# Fitting a nanobody to a DUF1566 domain-containing protein

The surface this nanobody covered, on a DUF1566 domain-containing protein, was a patch of strands rich in aromatic side chains, bordered by loops carrying several acidic residues.

The target: MSNIGIPELSEGERYLGVFSDLSGNLHHTILLSGDNDFAKWSAQMAWAKSIGGDLPTRAELLMAYETLPEAFQKTGYWSNTTHRSESGWAWFQHFGYGTQYYGHKDDELRARAVRRLPIQ

The starting nanobody: QVKLEESGGGLVQAGGSLRLSCAASGRTRSIFAMGWFRQTPGKERELVAAIWILDGITHYADSVKGRFTISRDNAKSTVYLQMNSLKPEDTAVYYCAAASASAPYPYWGPGTQVTVSS

Co-folded model of the target and the binder:
Amino acid sequence: MSNIGIPELSEGERYLGVFSDLSGNLHHTILLSGDNDFAKWSAQMAWAKSIGGDLPTRAELLMAYETLPEAFQKTGYWSNTTHRSESGWAWFQHFGYGTQYYGHKDDELRARAVRRLPIQ
Amino acid sequence: QVKLEESGGGLVQAGGSLRLSCAASGRTRSIFAMGWFRQTPGKERELVAAIWILDGITHYADSVKGRFTISRDNAKSTVYLQMNSLKPEDTAVYYCAAASASAPYPYWGPGTQVTVSS
């Protein structure tokens, strides 16, 4: 069986996998180069956008923990996912403990960014 | 940085109770979970109980379920372990630990001895 095909990657990029949205549309997620130093959630959101990407979702960070843990420092990394009811909180993936949990958005955690390519 | 200090250990007869306290100081806002581990000589440190700070979800080792209760004072950076119906096999050094979102390793207290006499 052949793979679905990994898209062309730029220098320093890492392939993370295929993910679906709630409508069943598929996309490739690609980890961009760069690992931004500790900053508040909003600053990490802005940083990821400034380099042409986005913060990973919880699912994307979980995949990164399972398949590419060596690409991260053993600390918390911000996701783009906020708490459902508590506006001051967002999810993070800890690459040392292996856990996902809520962090207060004023806490400073690291970030890496992803880009997503639709699969037609 | 986070510093942890346990208190409340001591000698107690089987069937008795003790309450352990762990006070956290320093950069405590980044703590997302706290817990208690115990260790007997020659064995690995084992998880006893844990509590997640925001939603208060708790977890217990099977050996202590129904006998031990972990709790946190929301107004303080302190967690408690209420230990009831103590057994000689609960004898151990009890360590408080805190998981920080930004730290690579848990913070650990120095430990407090609990001795349960038969």

Every complex here was modelled, and every binding outcome was a prediction from those models, not a measurement. Numbering runs sequentially along each chain, without an antibody scheme.

The starting nanobody served as the first lead. Each variant was built on the current lead, and its replacements were kept only if predicted binding improved.

## 1. Leu54Ile/Ser100Trp

In CDR2, Leu54 rested against the target's Trp89, Tyr101 and Tyr102, while Ser100 in CDR3 made a backbone hydrogen bond to target Tyr97. So here was the deal with this variant: it was predicted to bind worse.

Isoleucine kept leucine's contacts, but tryptophan only grazed the target, and binder positions 100 and 105 both lost their backbone bonds to Tyr97. That cast suspicion on the tryptophan without isolating it.

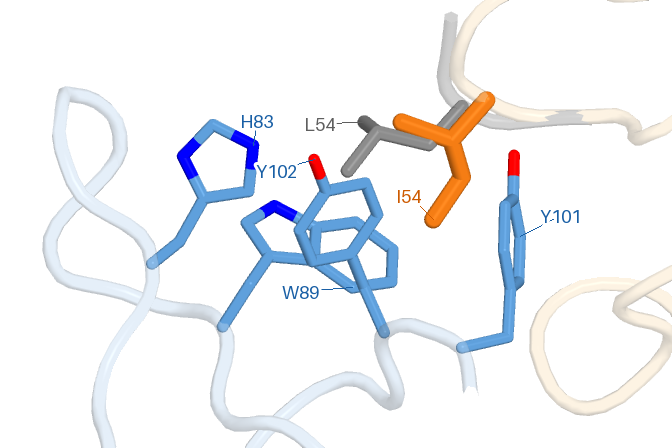
Leu54Ile, with the old side chain gray, the new one orange, and target His83, Trp89, Tyr101 and Tyr102 blue. These views use one predicted model apiece and draw its polar contacts as dashes; the discussion ignores those that don't recur across predictions.

## 2. Ser102Tyr

Ser102 in CDR3 lay against target Phe38, its backbone hydrogen-bonded to target Thr75. For this variant, the modelled interface bound far worse.

Tyrosine preserved both interactions, and CDR1 even gained contacts with the target's Thr99 and His104. The contacts did not explain the loss.

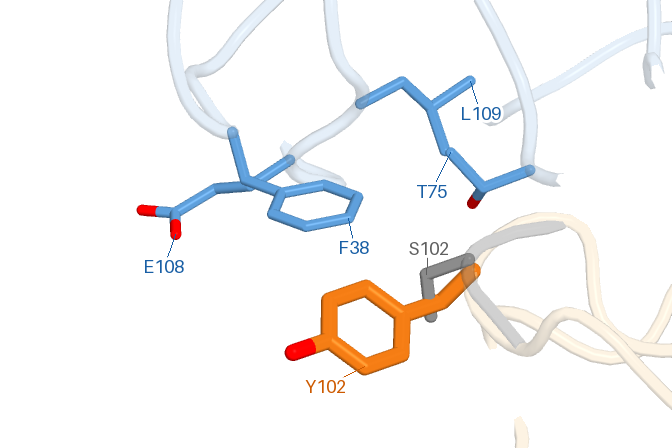
Ser102Tyr beside target Phe38, Thr75, Glu108 and Leu109.

## 3. Phe32Trp

Phe32 in CDR1 sat among the rings of the target's Phe92, Tyr97 and Tyr101. In simulations, the variant was predicted to bind far less favorably than the current lead.

No reliable arrangement of the complex emerged. Tryptophan's double ring may have been too large for this aromatic cluster.

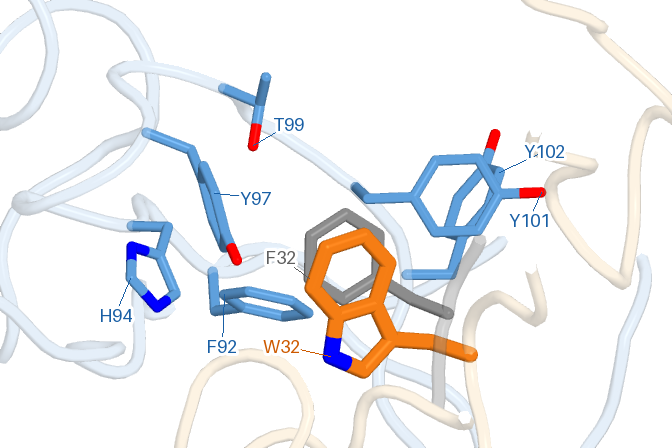
Phe32Trp among target residues including Phe92, Tyr97 and Tyr101.

## 4. Arg29Lys/Asp55Leu

Arg29 in CDR1 brushed target Asp107. Asp55 in CDR2 leaned on target Tyr101 and hydrogen-bonded to it through backbone and side chain. The predicted outcome was a large loss of binding.

The binder could not be placed with confidence. Leucine cannot make aspartate's side-chain hydrogen bond, a plausible cost, although the lysine may also have contributed.

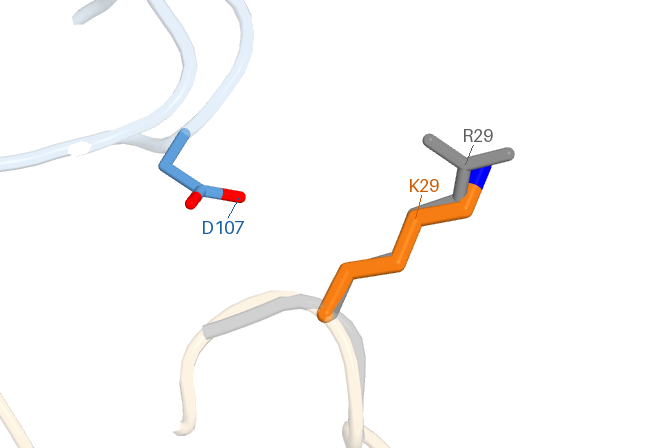
Arg29Lys near target Asp107, with the variant laid onto the earlier design's pose.

## 5. Ala98Ser

Ala98, at the start of CDR3, had no lasting contact with the target. When serine was put there, computed binding went sharply down.

The binder shifted. Its Arg29 gained a salt bridge to target Asp106, but its Phe32 left target Tyr97, and CDR2 lost part of its hold on target Tyr101. Perhaps alanine supported the loop's shape in a way the more polar serine could not.

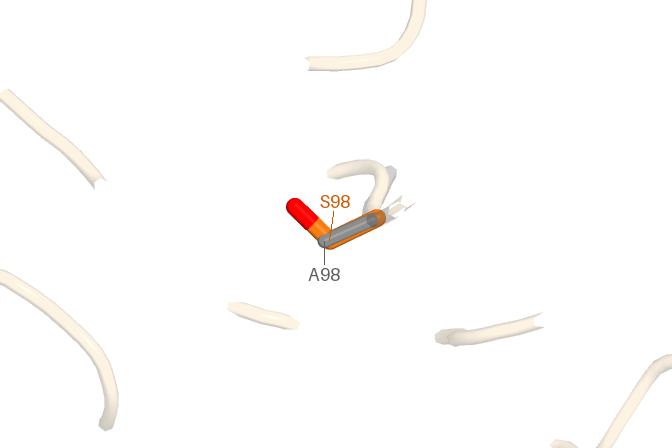
Ala98Ser, with the old binder laid onto the new pose and no target residue close enough to draw.

## 6. Ile53Tyr

Ile53 in CDR2 only skimmed target Tyr101. Here was the deal with tyrosine: the variant was predicted to bind far worse.

The new ring found no steady partner, and the binder moved as it had with Ala98Ser, gaining the same salt bridge while losing contacts with target Tyr97 and Tyr101. The extra bulk probably disturbed neighbouring binder residues.

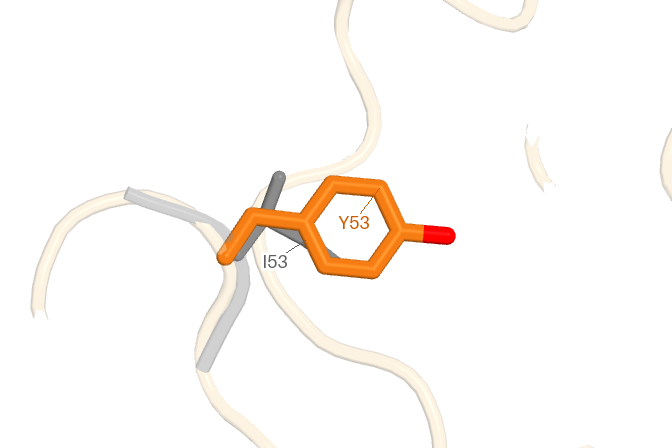
Ile53Tyr, with the old binder laid onto the new pose and no target residue in drawing range.

## 7. Phe32Asp

This replacement put a short, charged side chain where the binder's Phe32 met the target's Phe92, Tyr97 and Tyr101. For this variant, the computed interface bound far worse.

The model settled on no dependable pose. Aspartate likely left the aromatic cluster unfilled and placed a charge where it would be costly to bury.

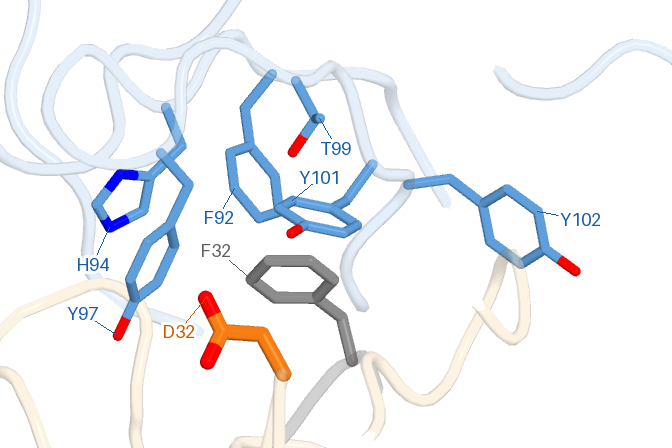
Phe32Asp with target Phe92, His94, Tyr97 and Tyr101 nearby.

## 8. Ala101Arg/Tyr105Ser

In CDR3, Ala101 nestled against target Phe92 and Leu109 and shared a backbone-to-backbone hydrogen bond with target Gly76. The backbone of the binder's Tyr105 bonded to target Tyr97. From simulations, this variant was expected to bind much less favorably than the current lead.

Its placement was uncertain. Arginine may have overfilled alanine's snug site, but its effect could not be separated from serine's.

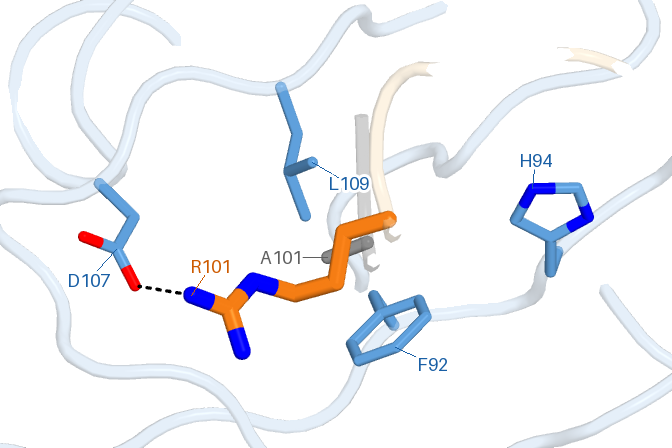
Ala101Arg beside target Phe92, His94, Asp107 and Leu109.

## 9. Ser30His/Tyr105Ile

Ser30 in CDR1 lightly touched target Asp107, and the binder's Tyr105 had its backbone bond to target Tyr97. The outcome was a predicted loss of binding.

Histidine pressed against Asp107 and hydrogen-bonded to it, while isoleucine lost the bond to Tyr97. Either replacement could have been responsible, and a new hydrogen bond was no guarantee of improvement.

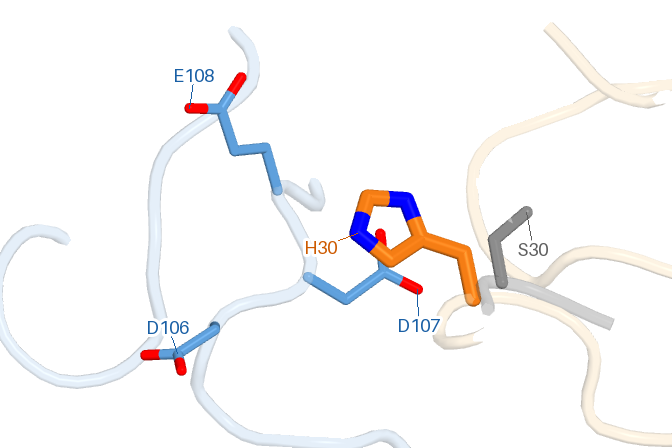
Ser30His near target Asp106, Asp107 and Glu108.

## 10. Tyr105Asp

Here the binder's Tyr105, with its backbone bond to target Tyr97, was replaced alone. With aspartate in place, predicted binding went up, and this variant became the current lead.

Aspartate scarcely reached Tyr97. Elsewhere, however, the binder's Phe32 and Trp52 now met target Thr99, and its Arg29 met target His104. A small, water-friendly side chain at this edge may have let the other loops settle closer.

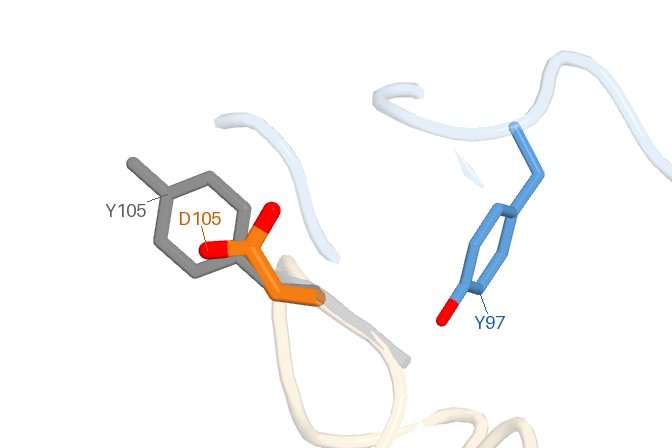
Tyr105Asp beside target Tyr97.

## 11. Ala99Leu

Ala99 in CDR3 rested on target Tyr97. The deal with this variant was that its predicted binding stayed about the same, so alanine remained.

Leucine touched the same ring, and the binder's Arg27 gained a salt bridge to target Asp107. There seemed to be room for a larger side chain, but little reward.

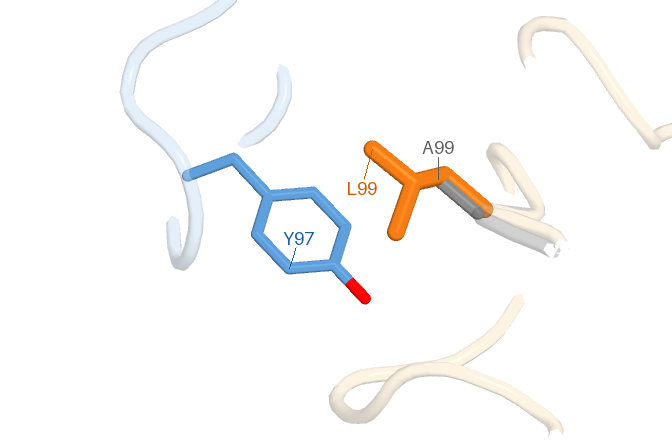
Ala99Leu against target Tyr97.

## 12. Phe32Tyr

In the current lead, Phe32 contacted the target's Phe92, Tyr97, Thr99 and Tyr101. For the tyrosine variant, the modelled interface bound worse.

The ring lost Tyr97 but kept its other partners. Together with the tryptophan and aspartate results, this suggested a site suited to phenylalanine's size and nonpolar character, where even an added hydroxyl carried a cost.

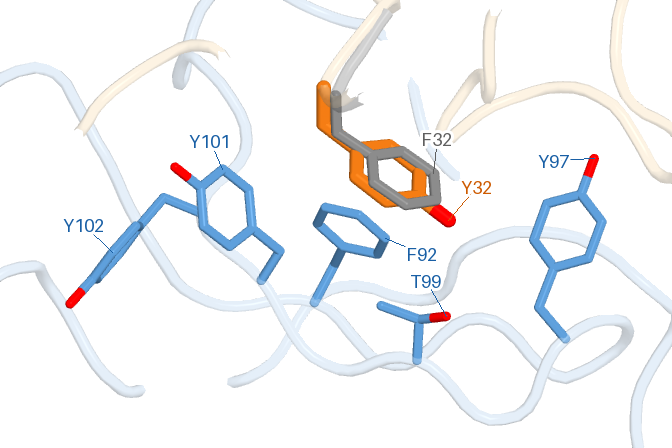
Phe32Tyr among target Phe92, Tyr97, Thr99, Tyr101 and Tyr102.

## 13. Ser100Trp

The binder's Ser100 now made only glancing contact with target His94 and Tyr97. In simulations, the tryptophan variant was predicted to bind less favorably than the current lead.

Tryptophan engaged those residues no more closely, apparently adding bulk without useful packing. It was thus unfavorable alone, which supported the suspicion about the first variant, though on a different lead.

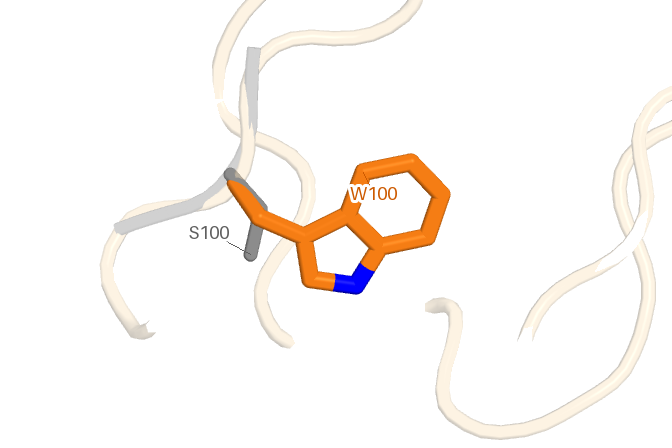
Ser100Trp, with no target residue near enough to draw.

## 14. Leu54Phe

The binder's Leu54 still lay on target Trp89, Tyr101 and Tyr102, its backbone bonded to that Tyr101. The computed outcome was a gain in binding, and Phe54 joined Asp105 in the current lead.

Phenylalanine kept those interactions and also reached target His83 and Glu86, although the binder's Arg29 slipped off target His104. A broad, flat ring probably covered this aromatic patch more fully than a branched aliphatic side chain.

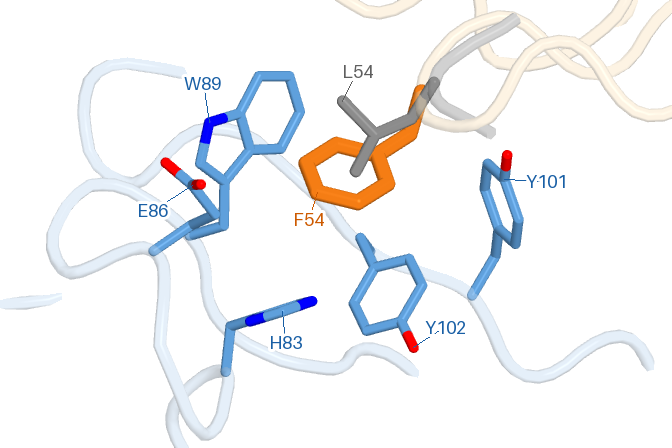
Leu54Phe with target His83, Glu86, Trp89, Tyr101 and Tyr102.

## 15. Ser30Asp

Ser30 in CDR1 was just within reach of target Asp107. When aspartate was introduced, predicted binding stayed flat, and serine was kept.

The new side chain lay against Asp107, while the binder's Arg29 lost its packing there. The exchange may have evened out, and bringing like charges together carried no evident net penalty.

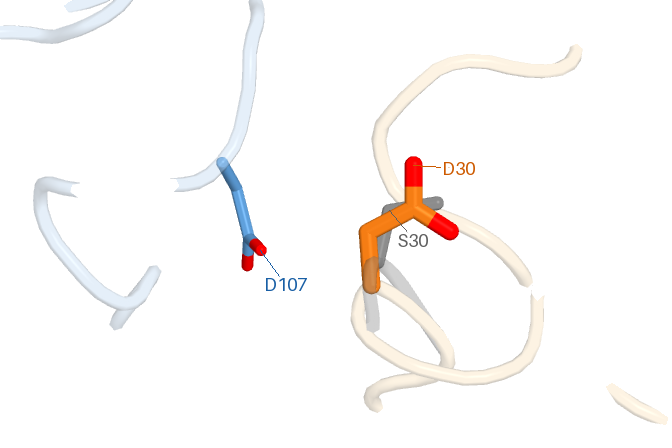
Ser30Asp beside target Asp107.

## 16. Arg29Ser/Ala101Gly

The binder's Arg29 lay along target Asp106 and Asp107, hydrogen-bonding to the former's backbone, while the binder's Ala101 tucked against target Phe92 and Leu109. So here was the deal with this pair: it was expected to bind worse.

Serine kept only a faint touch on Asp107. Glycine retained the backbone bond to target Gly76 but lost alanine's packing, and the binder's Asp55 stopped packing against target Tyr101. Lost surface contact was the likely cause, at either position or both.

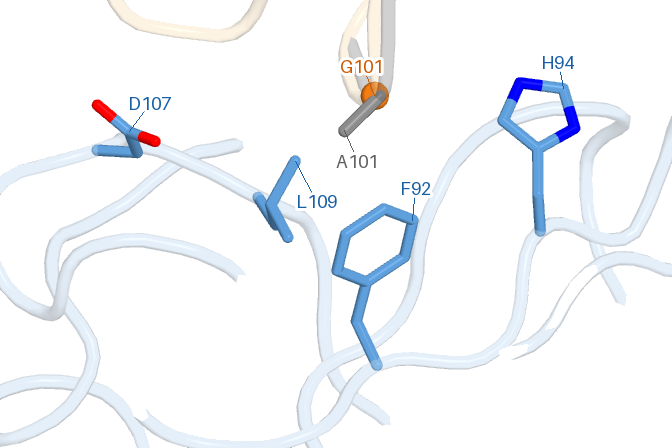
Ala101Gly near target Phe92, His94, Asp107 and Leu109.

## 17. Asp105Trp

Asp105 in CDR3 hardly touched target Tyr97. For the tryptophan variant, the predicted interface bound far worse.

Tryptophan made no stable target contact, and the binder shifted. Despite new contacts, including a salt bridge from its Arg29 to target Asp106, that arginine lost its packing and the binder's Phe32 left target Tyr97. As with the original tyrosine, a large ring here seemed to hinder seating elsewhere.

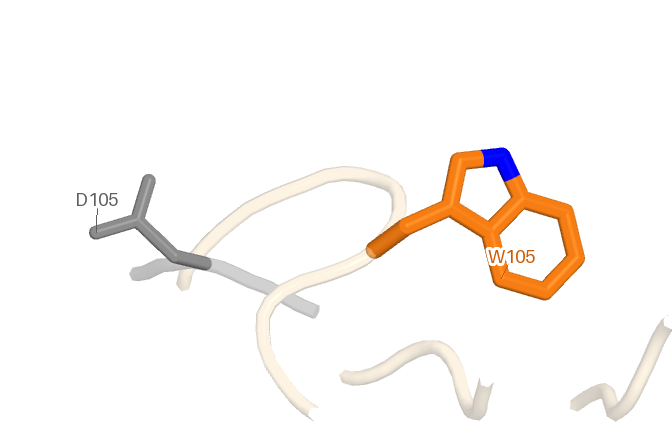
Asp105Trp, with the old binder laid onto the new pose and no target residue close enough to show.

## 18. Arg29Ile/Ile53Leu

The binder's Arg29 contacted target Asp106 and Asp107, and its Ile53 grazed target Tyr101. In simulations, this variant was predicted to bind more favorably than the current lead, and both replacements were carried forward.

The new Ile29 gave up arginine's hydrogen bond but fitted against target His104, Asp106 and Asp107. That Asp107 also gained a salt bridge from binder Arg27 and a hydrogen bond from binder Ser30, and Arg27 bonded to the backbone of target Glu108. Leucine at position 53 remained peripheral. The contacts pointed to a better-seated CDR1, but neither replacement was tested alone.

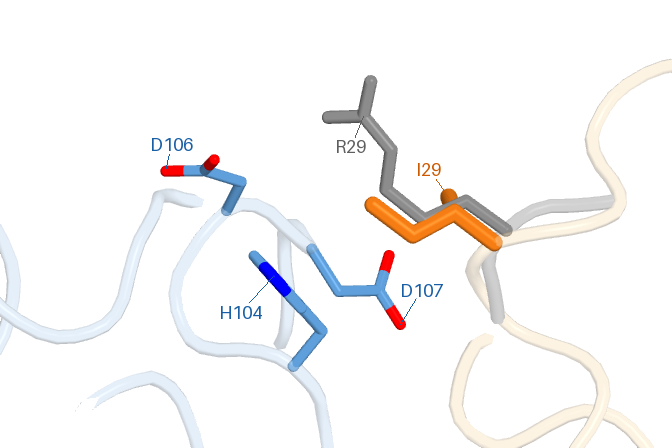
Arg29Ile against target His104, Asp106 and Asp107.

## 19. Ala99Ile

The binder's Ala99 still sat on target Tyr97. The predicted outcome was no real change in binding, so the current lead stood.

Isoleucine contacted Tyr97, while the binder's Phe32 lost touch with it. As with leucine, added bulk here appeared to bring no net benefit.

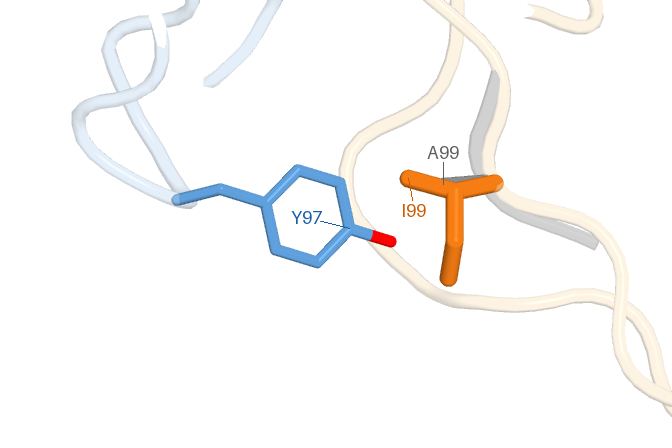
Ala99Ile beside target Tyr97.

## What the predictions favored

The best design carried Arg29Ile/Ile53Leu/Leu54Phe/Tyr105Asp and was predicted to bind far better than the start, with a confidently modelled interface.

Its sequence: QVKLEESGGGLVQAGGSLRLSCAASGRTISIFAMGWFRQTPGKERELVAAIWLFDGITHYADSVKGRFTISRDNAKSTVYLQMNSLKPEDTAVYYCAAASASAPDPYWGPGTQVTVSS

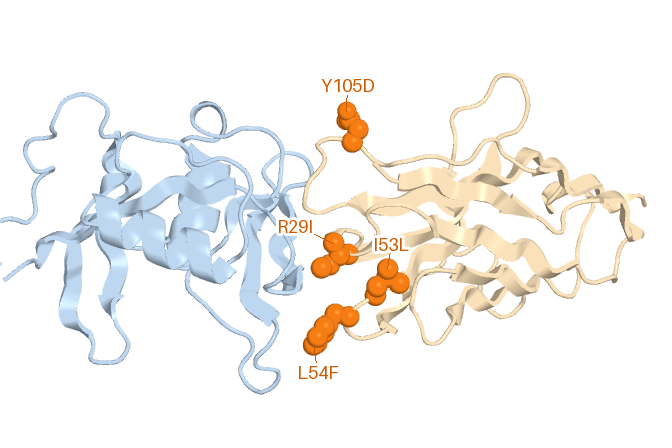
The final complex, with the target pale blue, the binder pale orange and the side chains that differ from the start as orange spheres.

The predictions favored phenylalanines on the target's aromatic surface: one at binder position 32, against target Phe92, Tyr97 and Tyr101, and one at 54, around target Trp89. The binder's Trp52 and Asp55 completed the hold on Tyr101. At the target's acidic loop, the favored arrangement combined aliphatic packing from binder Ile29 with polar bonds from binder Arg27 and Ser30.

In CDR3, the models preferred small side chains, namely Ala98, Ser100, Ala101, Ser102 and Asp105, with the loop's backbone supplying hydrogen bonds to target Gly76 and His94. Binder position 99 tolerated larger aliphatic groups without benefit. The predictions argued against replacing Phe32, against large rings at binder positions 53, 100, 102 and 105, and against trading aromatic contacts for a salt bridge at the edge.